A methionine in a surface loop of the target sat at the center of the site, with prolines, glycines and further methionines around it. The target was a metal-binding protein from Pseudomonadota, possibly a single domain of it, and the binder was an antibody Fv. All structures here were modelled, and every effect on binding is a prediction drawn from them, not a measurement.

Target sequence: MKVTILSALFIGLATSSVWAATDATVVDVYKSPTCGCCEKWIDHLKANGFTVRSHNTNNVVEYKSRLGVPPGYGSCHTAEVGGYLVEGHVPAKEIKRLLKEHPRARGLAVPGMPMDSPGMEMGGHKGAYEVFLVNRDGSTRTYAKY

Starting heavy and light chains: VH: EVQLVESGGGLVQPGGSLRLSCAASEFTFSFYFMSWVRQAPGKGLEWVSVIYTVIQIYYADSVKGRFTISRDNSKNTLYLQMNSLRAEDTGVYYCARLEGGSPVYWGQGTLVTVSS VL: DIQMTQSPSSLSASVGDRVTITCQASQDISKWLNWYQQKPGKAPKLLIFDAKSLQTGVPSRFSASGSGTDFTFTISSLQPEDIATYYCHQHYSYPRTFGQGTRLEIK

In silico complex, binder last:
């Protein structure tokens, strides 16, 4: 594989064997076409080295069920990366930590749409929120606080 | 398809209270975020409140401390408890189902009149 | 808070005319602006989301453009059923805010 990257191109092309070129850098996002905050979150992921495949659907709920989003932990979009669920406005750095540590879990969730989460930044407003680890049985625990 | 029907509006004196309801049907209510938007007679639209989760609730400054948004997912119903009503709260109150923070589906509205 | 200023506040036009309404945000809101139509006695209806995207079922005579602070909404050939008040709405931050509205009438 040889591709000259850089410049005006899509990444999909890194040589790095590795570290950045694994399947873990591709995020599948399921969202409504009218979800603006979902697109803001996608931009955040791209700015942090992820490749994103966006899937517009009128039935995001189907993907929440398939990926095991627990009741009360849903957001406006549902994503999958490296075999993990990523629900809602999860910061890219927590996704990177997840992929590095490889815990036995379903994935991460940020319930709702917290004001200071990625893609929801409100000029000057502060809103604490938590990133939850979703265990395989659907229970949750705090993974990071913001 | 998506149906939202507001109720509970009426005439009330300043300082009084009303509770608005929004009955939802034809979709899985518990997976969607909801909002209230109001419109004073002859005036424009004003966002009132949004509920994402039981702890992620936001209000317009004009109603903060007086209004409480809530939902009962088992009844597919959104609520707005309005206390300490003022003449400027008069208007038609719409509930809306959000798609990523944008109101896309709206109810027909219910009229609240606060006699001054 | 982000203020949304619409111009004009009202206008009259003839069937077949091109109608243009503008909306200015008090700060950069990127493309995060919607346009709603409200007919008398009815709830608002989403026409255009995210500055330029046409909602399903909305006729192609409606269009919009802009980003940042300046946004434009256009009806290419006015029809009698387009009599309404039109609102822009920012969904960049809270509180969500609407423009004051533009009331459109037929001459």
């Amino acid at each position: 594989m040889k591709v000259t990257i850089l410049s005006a191109l899509f990444i999909g092309l890194a040589t790095s064997s590795v570290w950045a070129a694994t399947d873990a850098t591709v995020v599948d996002v399921y969202k409504s076409p009218t979800c603006g905050c979902c697109e803001k979150w996608i931009d955040h992921l791209k700015a942090n080295g992820f490749t994103v495949r966006s899937h517009n659907t009128n039935n995001v709920v189907e993907y929440k069920s398939r990926l095991g989003v627990p009741p009360g932990y849903g957001s406006c979009h549902t994503a999958e990366v490296g075999g993990y669920l990523v629900e809602g406005h999860v910061p890219a750095k927590e996704i990177k930590r997840l992929l590095k540590e490889h815990p036995r879990a379903r994935g991460l969730a940020v319930p709702g749409m917290p004001m200071d989460s990625p893609g929801m930044e409100m000029g000057g407003h502060k809103g604490a929120y938590e990133v939850f680890l979703v265990n395989r049985d659907g229970s949750t625990r705090t993974y990071a606080k913001y | 398809e998506v149906q939202l029907v507001e109720s509970g509006g009426g005439l009330v004196q300043p300082g009084g209270s009303l509770r608005l309801s929004c009955a939802a049907s034809e979709f899985t209510f518990s997976f969607y975020f909801m909002s209230w938007v109001r419109q004073a007679p002859g005036k424009g639209l004003e966002w009132v409140s949004v509920i994402y989760t039981v702890i992620q609730i936001y209000y317009a400054d004009s109603v903060k401390g007086r209004f409480t948004i809530s939902r009962d997912n088992s009844k597919n119903t959104l609520y707005l408890q309005m206390n300490s009503l003022r003449a400027e709260d008069t208007g038609v109150y719409y509930c809306a189902r959000l798609e990523g923070g944008s109101p896309v589906y709206w109810g027909q509205g219910t009229l609240v009149t606060v006699s001054s | 808070d982000i203020q949304m200023t619409q111009s004009p506040s009202s206008l009259s036009a003839s069937v077949g005319d091109r109608v243009t309404i503008t909306c200015q945000a008090s700060q950069d809101i990127s493309k995060w602006l919607n346009w709603y139509q409200q007919k008398p006695g009815k709830a608002p209806k989403l026409l255009i989301f995210d500055a330029k995207s046409l909602q399903t079922g909305v006729p192609s005579r409606f269009s919009a453009s802009g980003s940042g602070t300046d946004f434009t909404f256009t009806i290419s050939s006015l029809q009698p059923e387009d009599i309404a008040t039109y609102y822009c709405h920012q969904h960049y931050s809270y509180p969500r805010t609407f423009g004051q509205g533009t009331r459109l009438e037929i001459k």

Numbering runs sequentially along each chain, not by an antibody scheme. The central methionine was target Met113, contacted by heavy Phe33, Tyr52 and Gln56. Heavy Phe31 and Tyr32 rested on the helix bearing target Val61, while light Trp32 lay against a second helix at target Gly36, Glu39 and Lys40. The starting design served as the first running best.

## Step 1

Heavy phenylalanine 31 to isoleucine, heavy tyrosine 52 to arginine and light serine 93 to asparagine together gave a large predicted loss. Heavy Phe31 had packed on target Val61 and Lys64, heavy Tyr52 had covered target Met113, and light Ser93 had grazed target Met122. The variant had no reliable pose. Removing two aromatic rings may have been costly, but the three effects could not be separated.

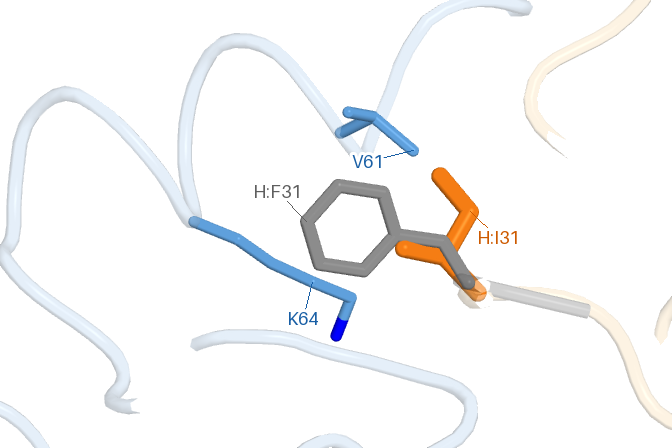
Heavy phenylalanine 31 to isoleucine, overlaid on the earlier pose near target Val61 and Lys64, with the old side chain gray, the new one orange and target residues blue. Here and below, any dashes link polar atoms that lie close in one sampled model; the text counts only contacts that most of the models share.

## Step 2

With heavy tyrosine 52 to aspartate, in CDR-H2, predicted binding was much weaker. The ring had lain against target Met113, and without it the model could not place the antibody confidently. A short, charged side chain is probably a poor cover for a nonpolar methionine.

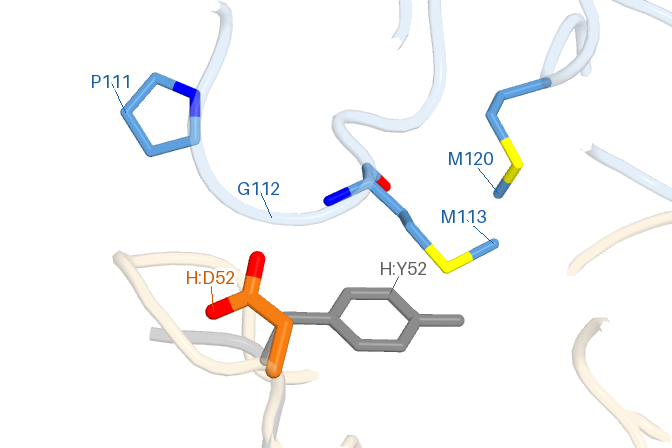
Heavy tyrosine 52 to aspartate, overlaid on the earlier pose beside target Pro111, Gly112, Met113 and Met120.

## Step 3

This step combined heavy phenylalanine 31 to tyrosine, heavy glutamate 99 to arginine and light tyrosine 94 to tryptophan, and predicted affinity fell sharply. The original residues had, respectively, packed on target Val61 and Lys64, hydrogen-bonded to target Ser32 and Thr34, and packed on target Met115. No dependable pose remained. The charge reversal was the most drastic change chemically, though it was not tested alone.

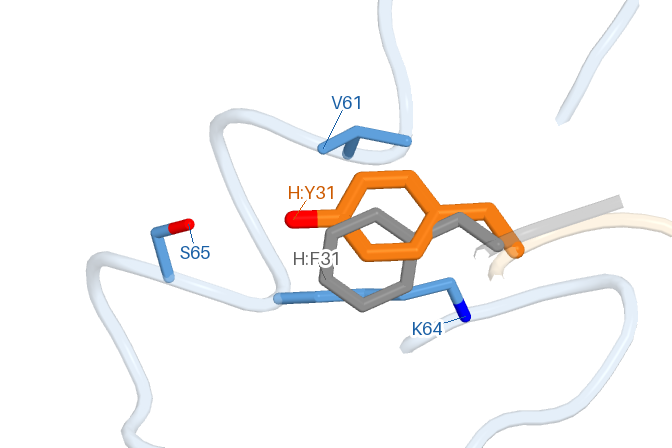
Heavy phenylalanine 31 to tyrosine, overlaid on the earlier pose near target Val61, Lys64 and Ser65.

## Step 4

Heavy threonine 53 to leucine produced a clear predicted loss. This CDR-H2 threonine had packed on target Pro111, whereas the placement of the leucine variant was uncertain. Leucine is longer and lacks a hydroxyl, so it may have fitted poorly against the loop.

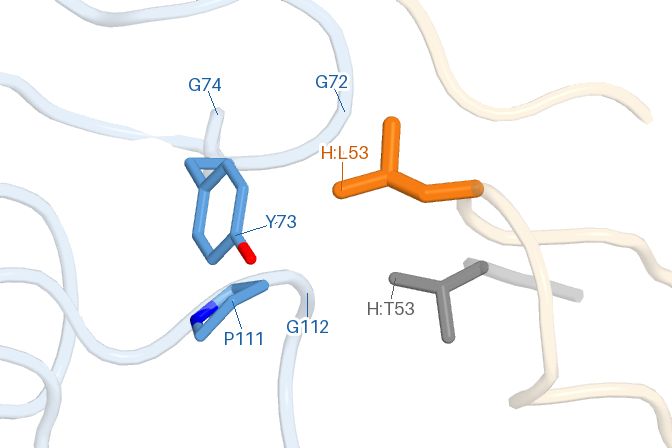
Heavy threonine 53 to leucine, with target Gly72, Tyr73, Gly74, Pro111 and Gly112.

## Step 5

Changing heavy glutamate 99 to glutamine, in CDR-H3, greatly weakened predicted binding. The carboxylate had hydrogen-bonded to target Ser32 and Thr34, and the amide version yielded no trustworthy pose. Glutamine is nearly the same size, which suggested that the charge, or the pair of acceptor oxygens, mattered. That reading also fitted the arginine in step 3.

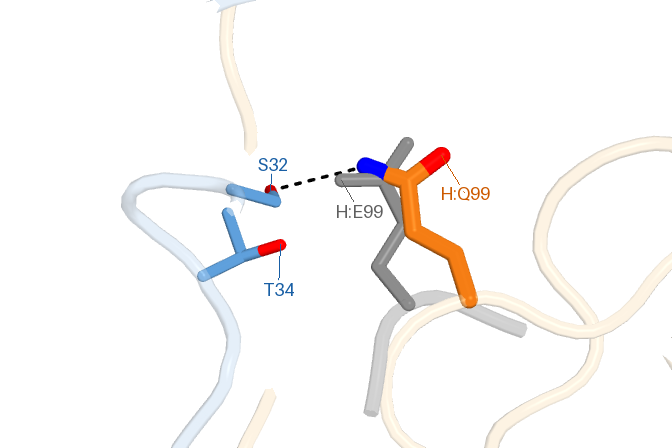
Heavy glutamate 99 to glutamine, beside target Ser32 and Thr34.

## Step 6

Heavy phenylalanine 31 to proline, heavy phenylalanine 33 to tryptophan and heavy serine 102 to valine came together, for a large predicted loss. Heavy Phe31 had rested on target Val61 and Lys64, heavy Phe33 on target Ser75, Cys76, Gly112 and Met113, and heavy Ser102 had only brushed target Thr34. The variant did not dock convincingly. Proline could have distorted CDR-H1 and tryptophan could have been too bulky, but neither was isolated.

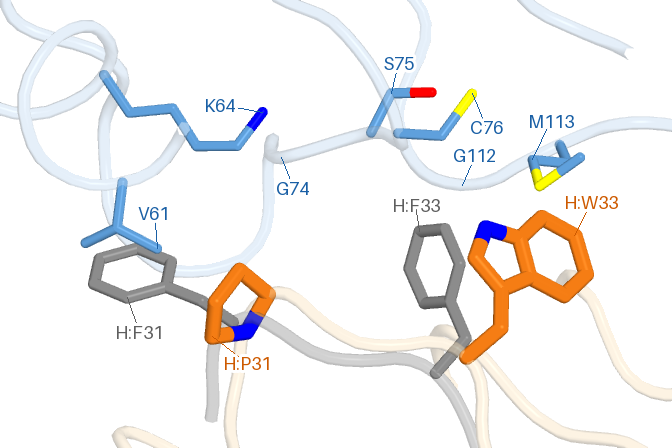
Heavy phenylalanine 33 to tryptophan and phenylalanine 31 to proline, overlaid on the earlier pose with target Val61, Lys64, Gly74, Ser75, Cys76, Gly112 and Met113.

## Step 7

After light serine 93 to aspartate, in CDR-L3, predicted affinity dropped steeply. The serine had made only slight contact with target Met122, too little to explain why the pose became unreliable. The added negative charge may have been unwelcome near target Glu121.

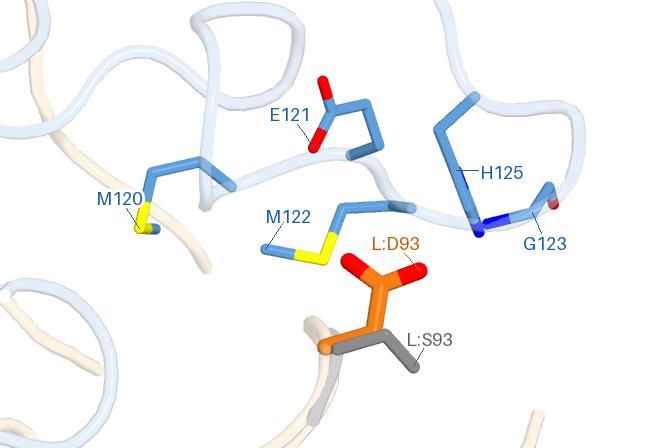
Light serine 93 to aspartate, overlaid on the earlier pose near target Met120, Glu121, Met122, Gly123 and His125.

## Step 8

Heavy tyrosine 58 to aspartate left predicted binding far weaker. This CDR-H2 ring had packed on target Met115, and no credible pose survived its replacement. Aspartate presumably offered neither the reach nor the nonpolar surface to cover the methionine.

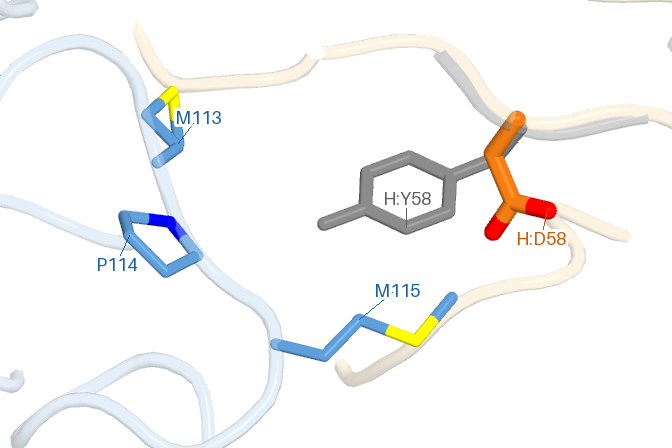
Heavy tyrosine 58 to aspartate, overlaid on the earlier pose beside target Met113, Pro114 and Met115.

## Step 9

For heavy phenylalanine 33 to serine, the result was a large predicted loss. The CDR-H1 ring had bridged two target loops, touching Ser75 and Cys76 on one and Gly112 and Met113 on the other. The serine variant could not be placed with confidence, probably because so small a side chain left that space unfilled.

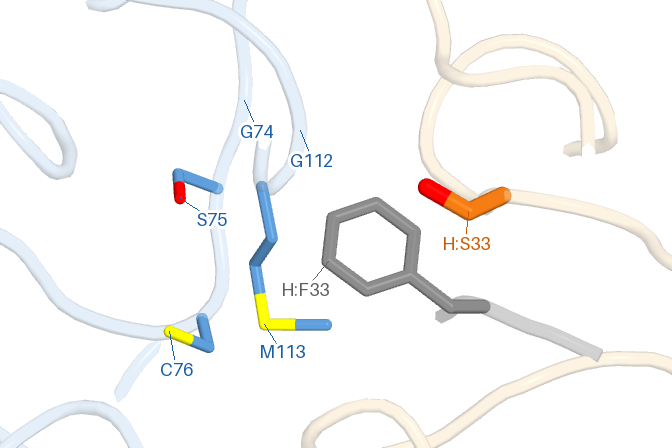
Heavy phenylalanine 33 to serine, among target Gly74, Ser75, Cys76, Gly112 and Met113.

## Step 10

This step combined heavy phenylalanine 31 to tyrosine, light glutamine 55 to leucine and light tyrosine 94 to phenylalanine, and predicted affinity rose sharply. All three were carried forward in a new running best.

Heavy Tyr31 still packed on target Val61 and Lys64, light Leu55 grazed target Thr34 as the glutamine had, and light Phe94 still lay on target Met115. These unchanged contacts did not explain the gain, and no single substitution could be credited. Heavy Tyr31 had also appeared in step 3, so that loss probably came from its companions or from the combination.

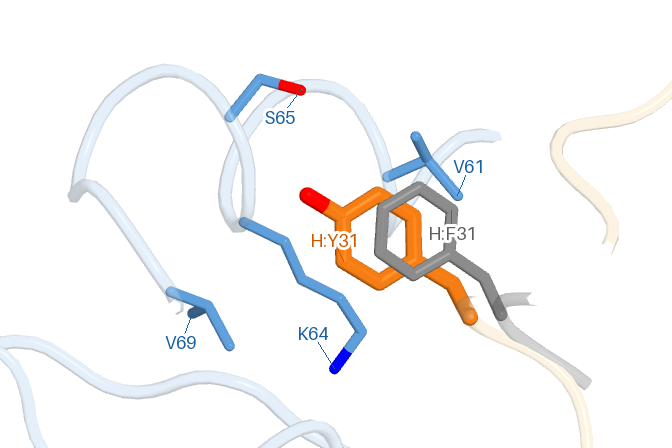
Heavy phenylalanine 31 to tyrosine, with target Val61, Lys64, Ser65 and Val69.

## Step 11

Heavy tyrosine 58 to valine brought a large predicted loss against the running best. The ring's packing on target Met115 gave way to an uncertain pose. Valine is uncharged and nonpolar, so the aspartate's charge in step 8 was unlikely to be the whole story; the missing ring was common to both.

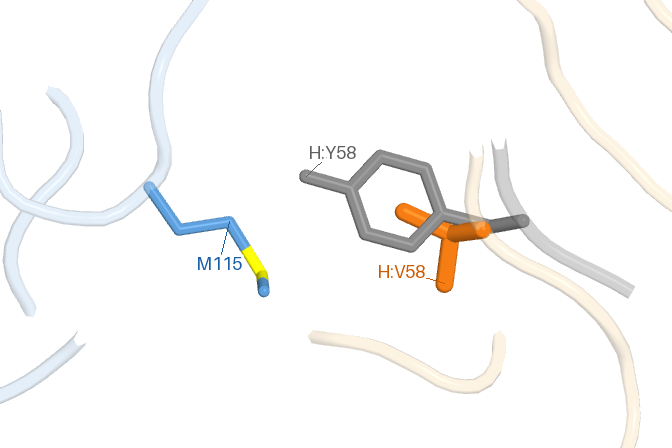
Heavy tyrosine 58 to valine, beside target Met115.

## Step 12

With heavy glycine 101 to leucine, in CDR-H3, predicted binding was much stronger, and the variant became the running best. Glycine had scarcely reached target Met113. Leucine packed on target Cys37, Met113, Met120 and Met122, and heavy Glu99 gained packing on target Thr34. These sulfur-containing side chains form a pliable, largely nonpolar pocket, and the leucine most likely filled space that glycine had left empty.

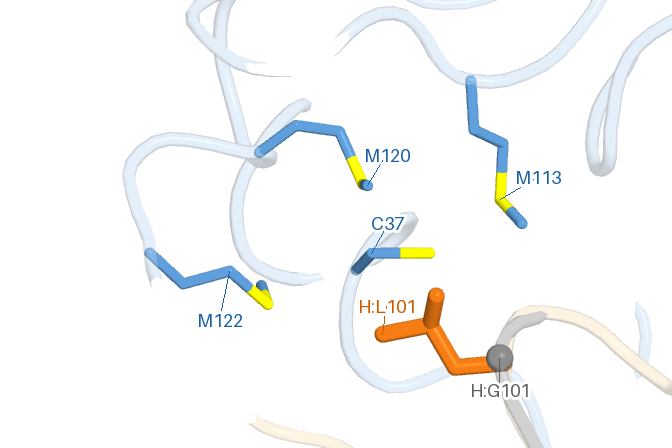
Heavy glycine 101 to leucine, among target Cys37, Met113, Met120 and Met122.

## Step 13

Predicted affinity fell a long way with heavy tyrosine 58 to isoleucine. Unlike the tyrosine on target Met115, isoleucine kept no consistent target contact. Light Lys31 gained a salt bridge to target Glu39, but heavy Glu99 lost its packing on target Thr34, and light Tyr92 lost a hydrogen bond to the target Gly123 backbone. Taken with aspartate and valine, this suggested that the position needed the reach and flat face of a ring.

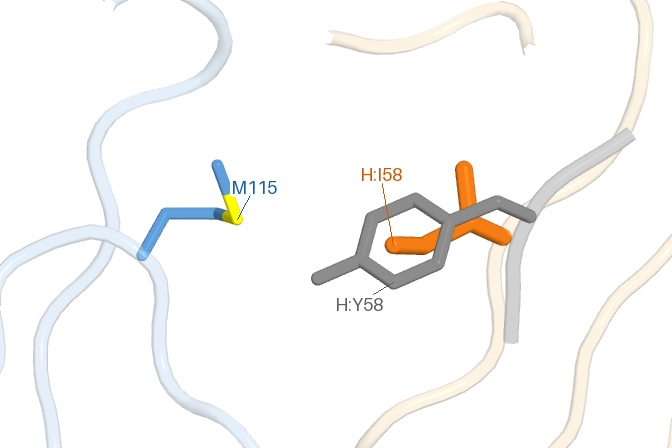
Heavy tyrosine 58 to isoleucine, beside target Met115.

## Step 14

Heavy proline 103 to leucine gave a clear predicted gain and was kept in the running best. Neither residue touched the target consistently. Elsewhere, light Phe49 lost its packing on target Pro33, and the hydrogen bond from light Tyr92 to the target Gly123 backbone dropped out. The contacts did not account for the gain; releasing the proline's backbone constraint may have let CDR-H3 settle better.

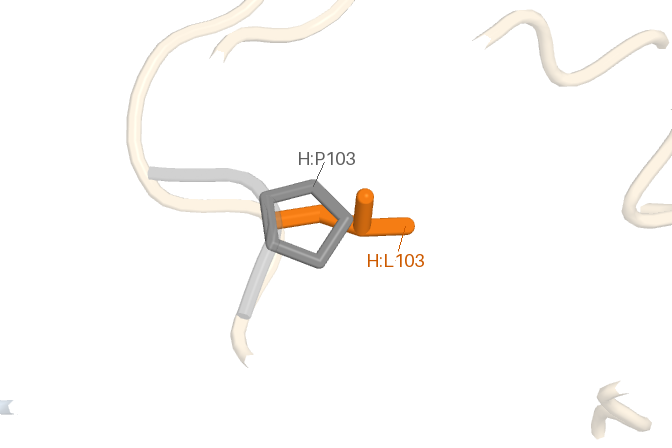
Heavy proline 103 to leucine, with no target residue close enough to be drawn.

## Step 15

Heavy glutamine 56 to tryptophan, light aspartate 50 to asparagine and light serine 93 to threonine jointly made predicted binding far weaker. Heavy Gln56 had hydrogen-bonded to the backbone of target Pro111 and Met113 while packing on Gly112 and Pro114. Light Asp50 had skimmed target Gly36, and light Ser93 had packed on target Gly123. No reliable pose emerged. Tryptophan could hardly reproduce both hydrogen bonds, but light Ser93 had also been sensitive in step 7, so the cause stayed open.

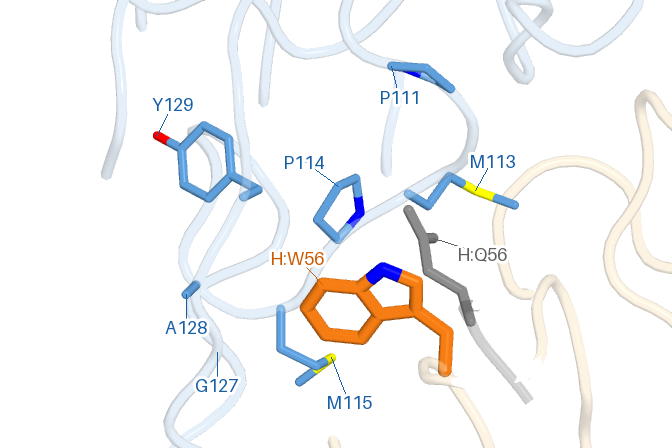
Heavy glutamine 56 to tryptophan, near target Pro111, Met113, Pro114, Met115, Gly127, Ala128 and Tyr129.

## Step 16

Light phenylalanine 49 to tryptophan, a framework substitution, left predicted affinity essentially unchanged and was not carried forward. Phenylalanine had packed on target Thr34, and tryptophan reached Pro33 as well. There seemed to be room for the larger ring, but no evident benefit from it.

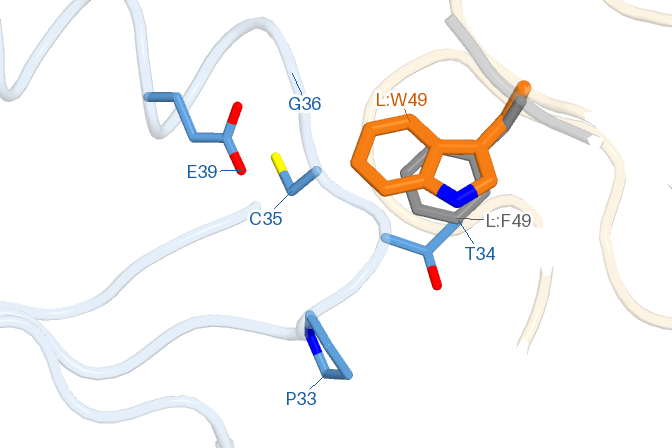
Light phenylalanine 49 to tryptophan, with target Pro33, Thr34, Cys35, Gly36 and Glu39.

## The final design

The best design overall came from step 14 and carried heavy Tyr31, Leu101 and Leu103 with light Leu55 and Phe94. Its predicted binding was far stronger than at the start, and its interface was modelled with confidence.

Final heavy and light chains: VH: EVQLVESGGGLVQPGGSLRLSCAASEFTFSYYFMSWVRQAPGKGLEWVSVIYTVIQIYYADSVKGRFTISRDNSKNTLYLQMNSLRAEDTGVYYCARLEGLSLVYWGQGTLVTVSS VL: DIQMTQSPSSLSASVGDRVTITCQASQDISKWLNWYQQKPGKAPKLLIFDAKSLLTGVPSRFSASGSGTDFTFTISSLQPEDIATYYCHQHYSFPRTFGQGTRLEIK

In the final model, heavy Tyr31 also packed on target Val69 and hydrogen-bonded to its backbone. The bond between light Tyr92 and target Gly123 was present too, so its absence in step 14 deserves little weight.

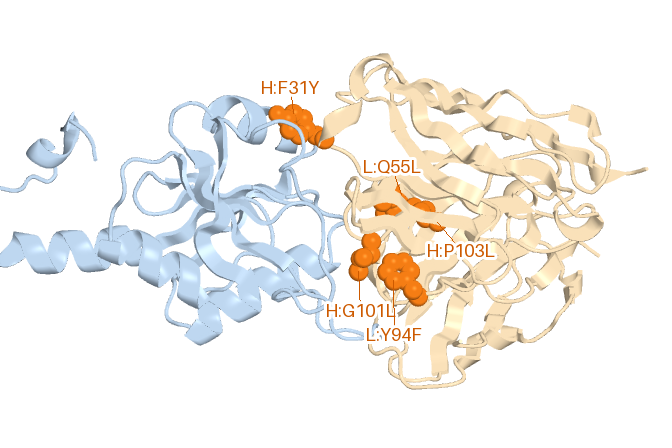
The whole final complex, with the target pale blue, the binder pale orange and side chains that differ from the start as orange spheres.

## What this target wants

The predictions favored nonpolar cover for the target's methionines: leucine at heavy 101 in the pocket of target Cys37, Met113, Met120 and Met122, phenylalanine at heavy 33 and tyrosine at heavy 52 against target Met113, and tyrosine at heavy 58 on target Met115. They also favored a carboxylate at heavy 99, facing target Ser32 and Thr34, and threonine over leucine at heavy 53.

Heavy Gln56 along the target loop backbone, heavy Tyr31 on the Val61 helix and light Trp32 on the Gly36 helix completed the modelled interface, though none was varied alone. Outside the contact surface, leucine was preferred to proline at heavy 103.

The changes to avoid, on these predictions, were small or aliphatic replacements for the rings around target Met113 and Met115, aspartate at heavy 52, heavy 58 or light 93, and loss of the charge at heavy 99.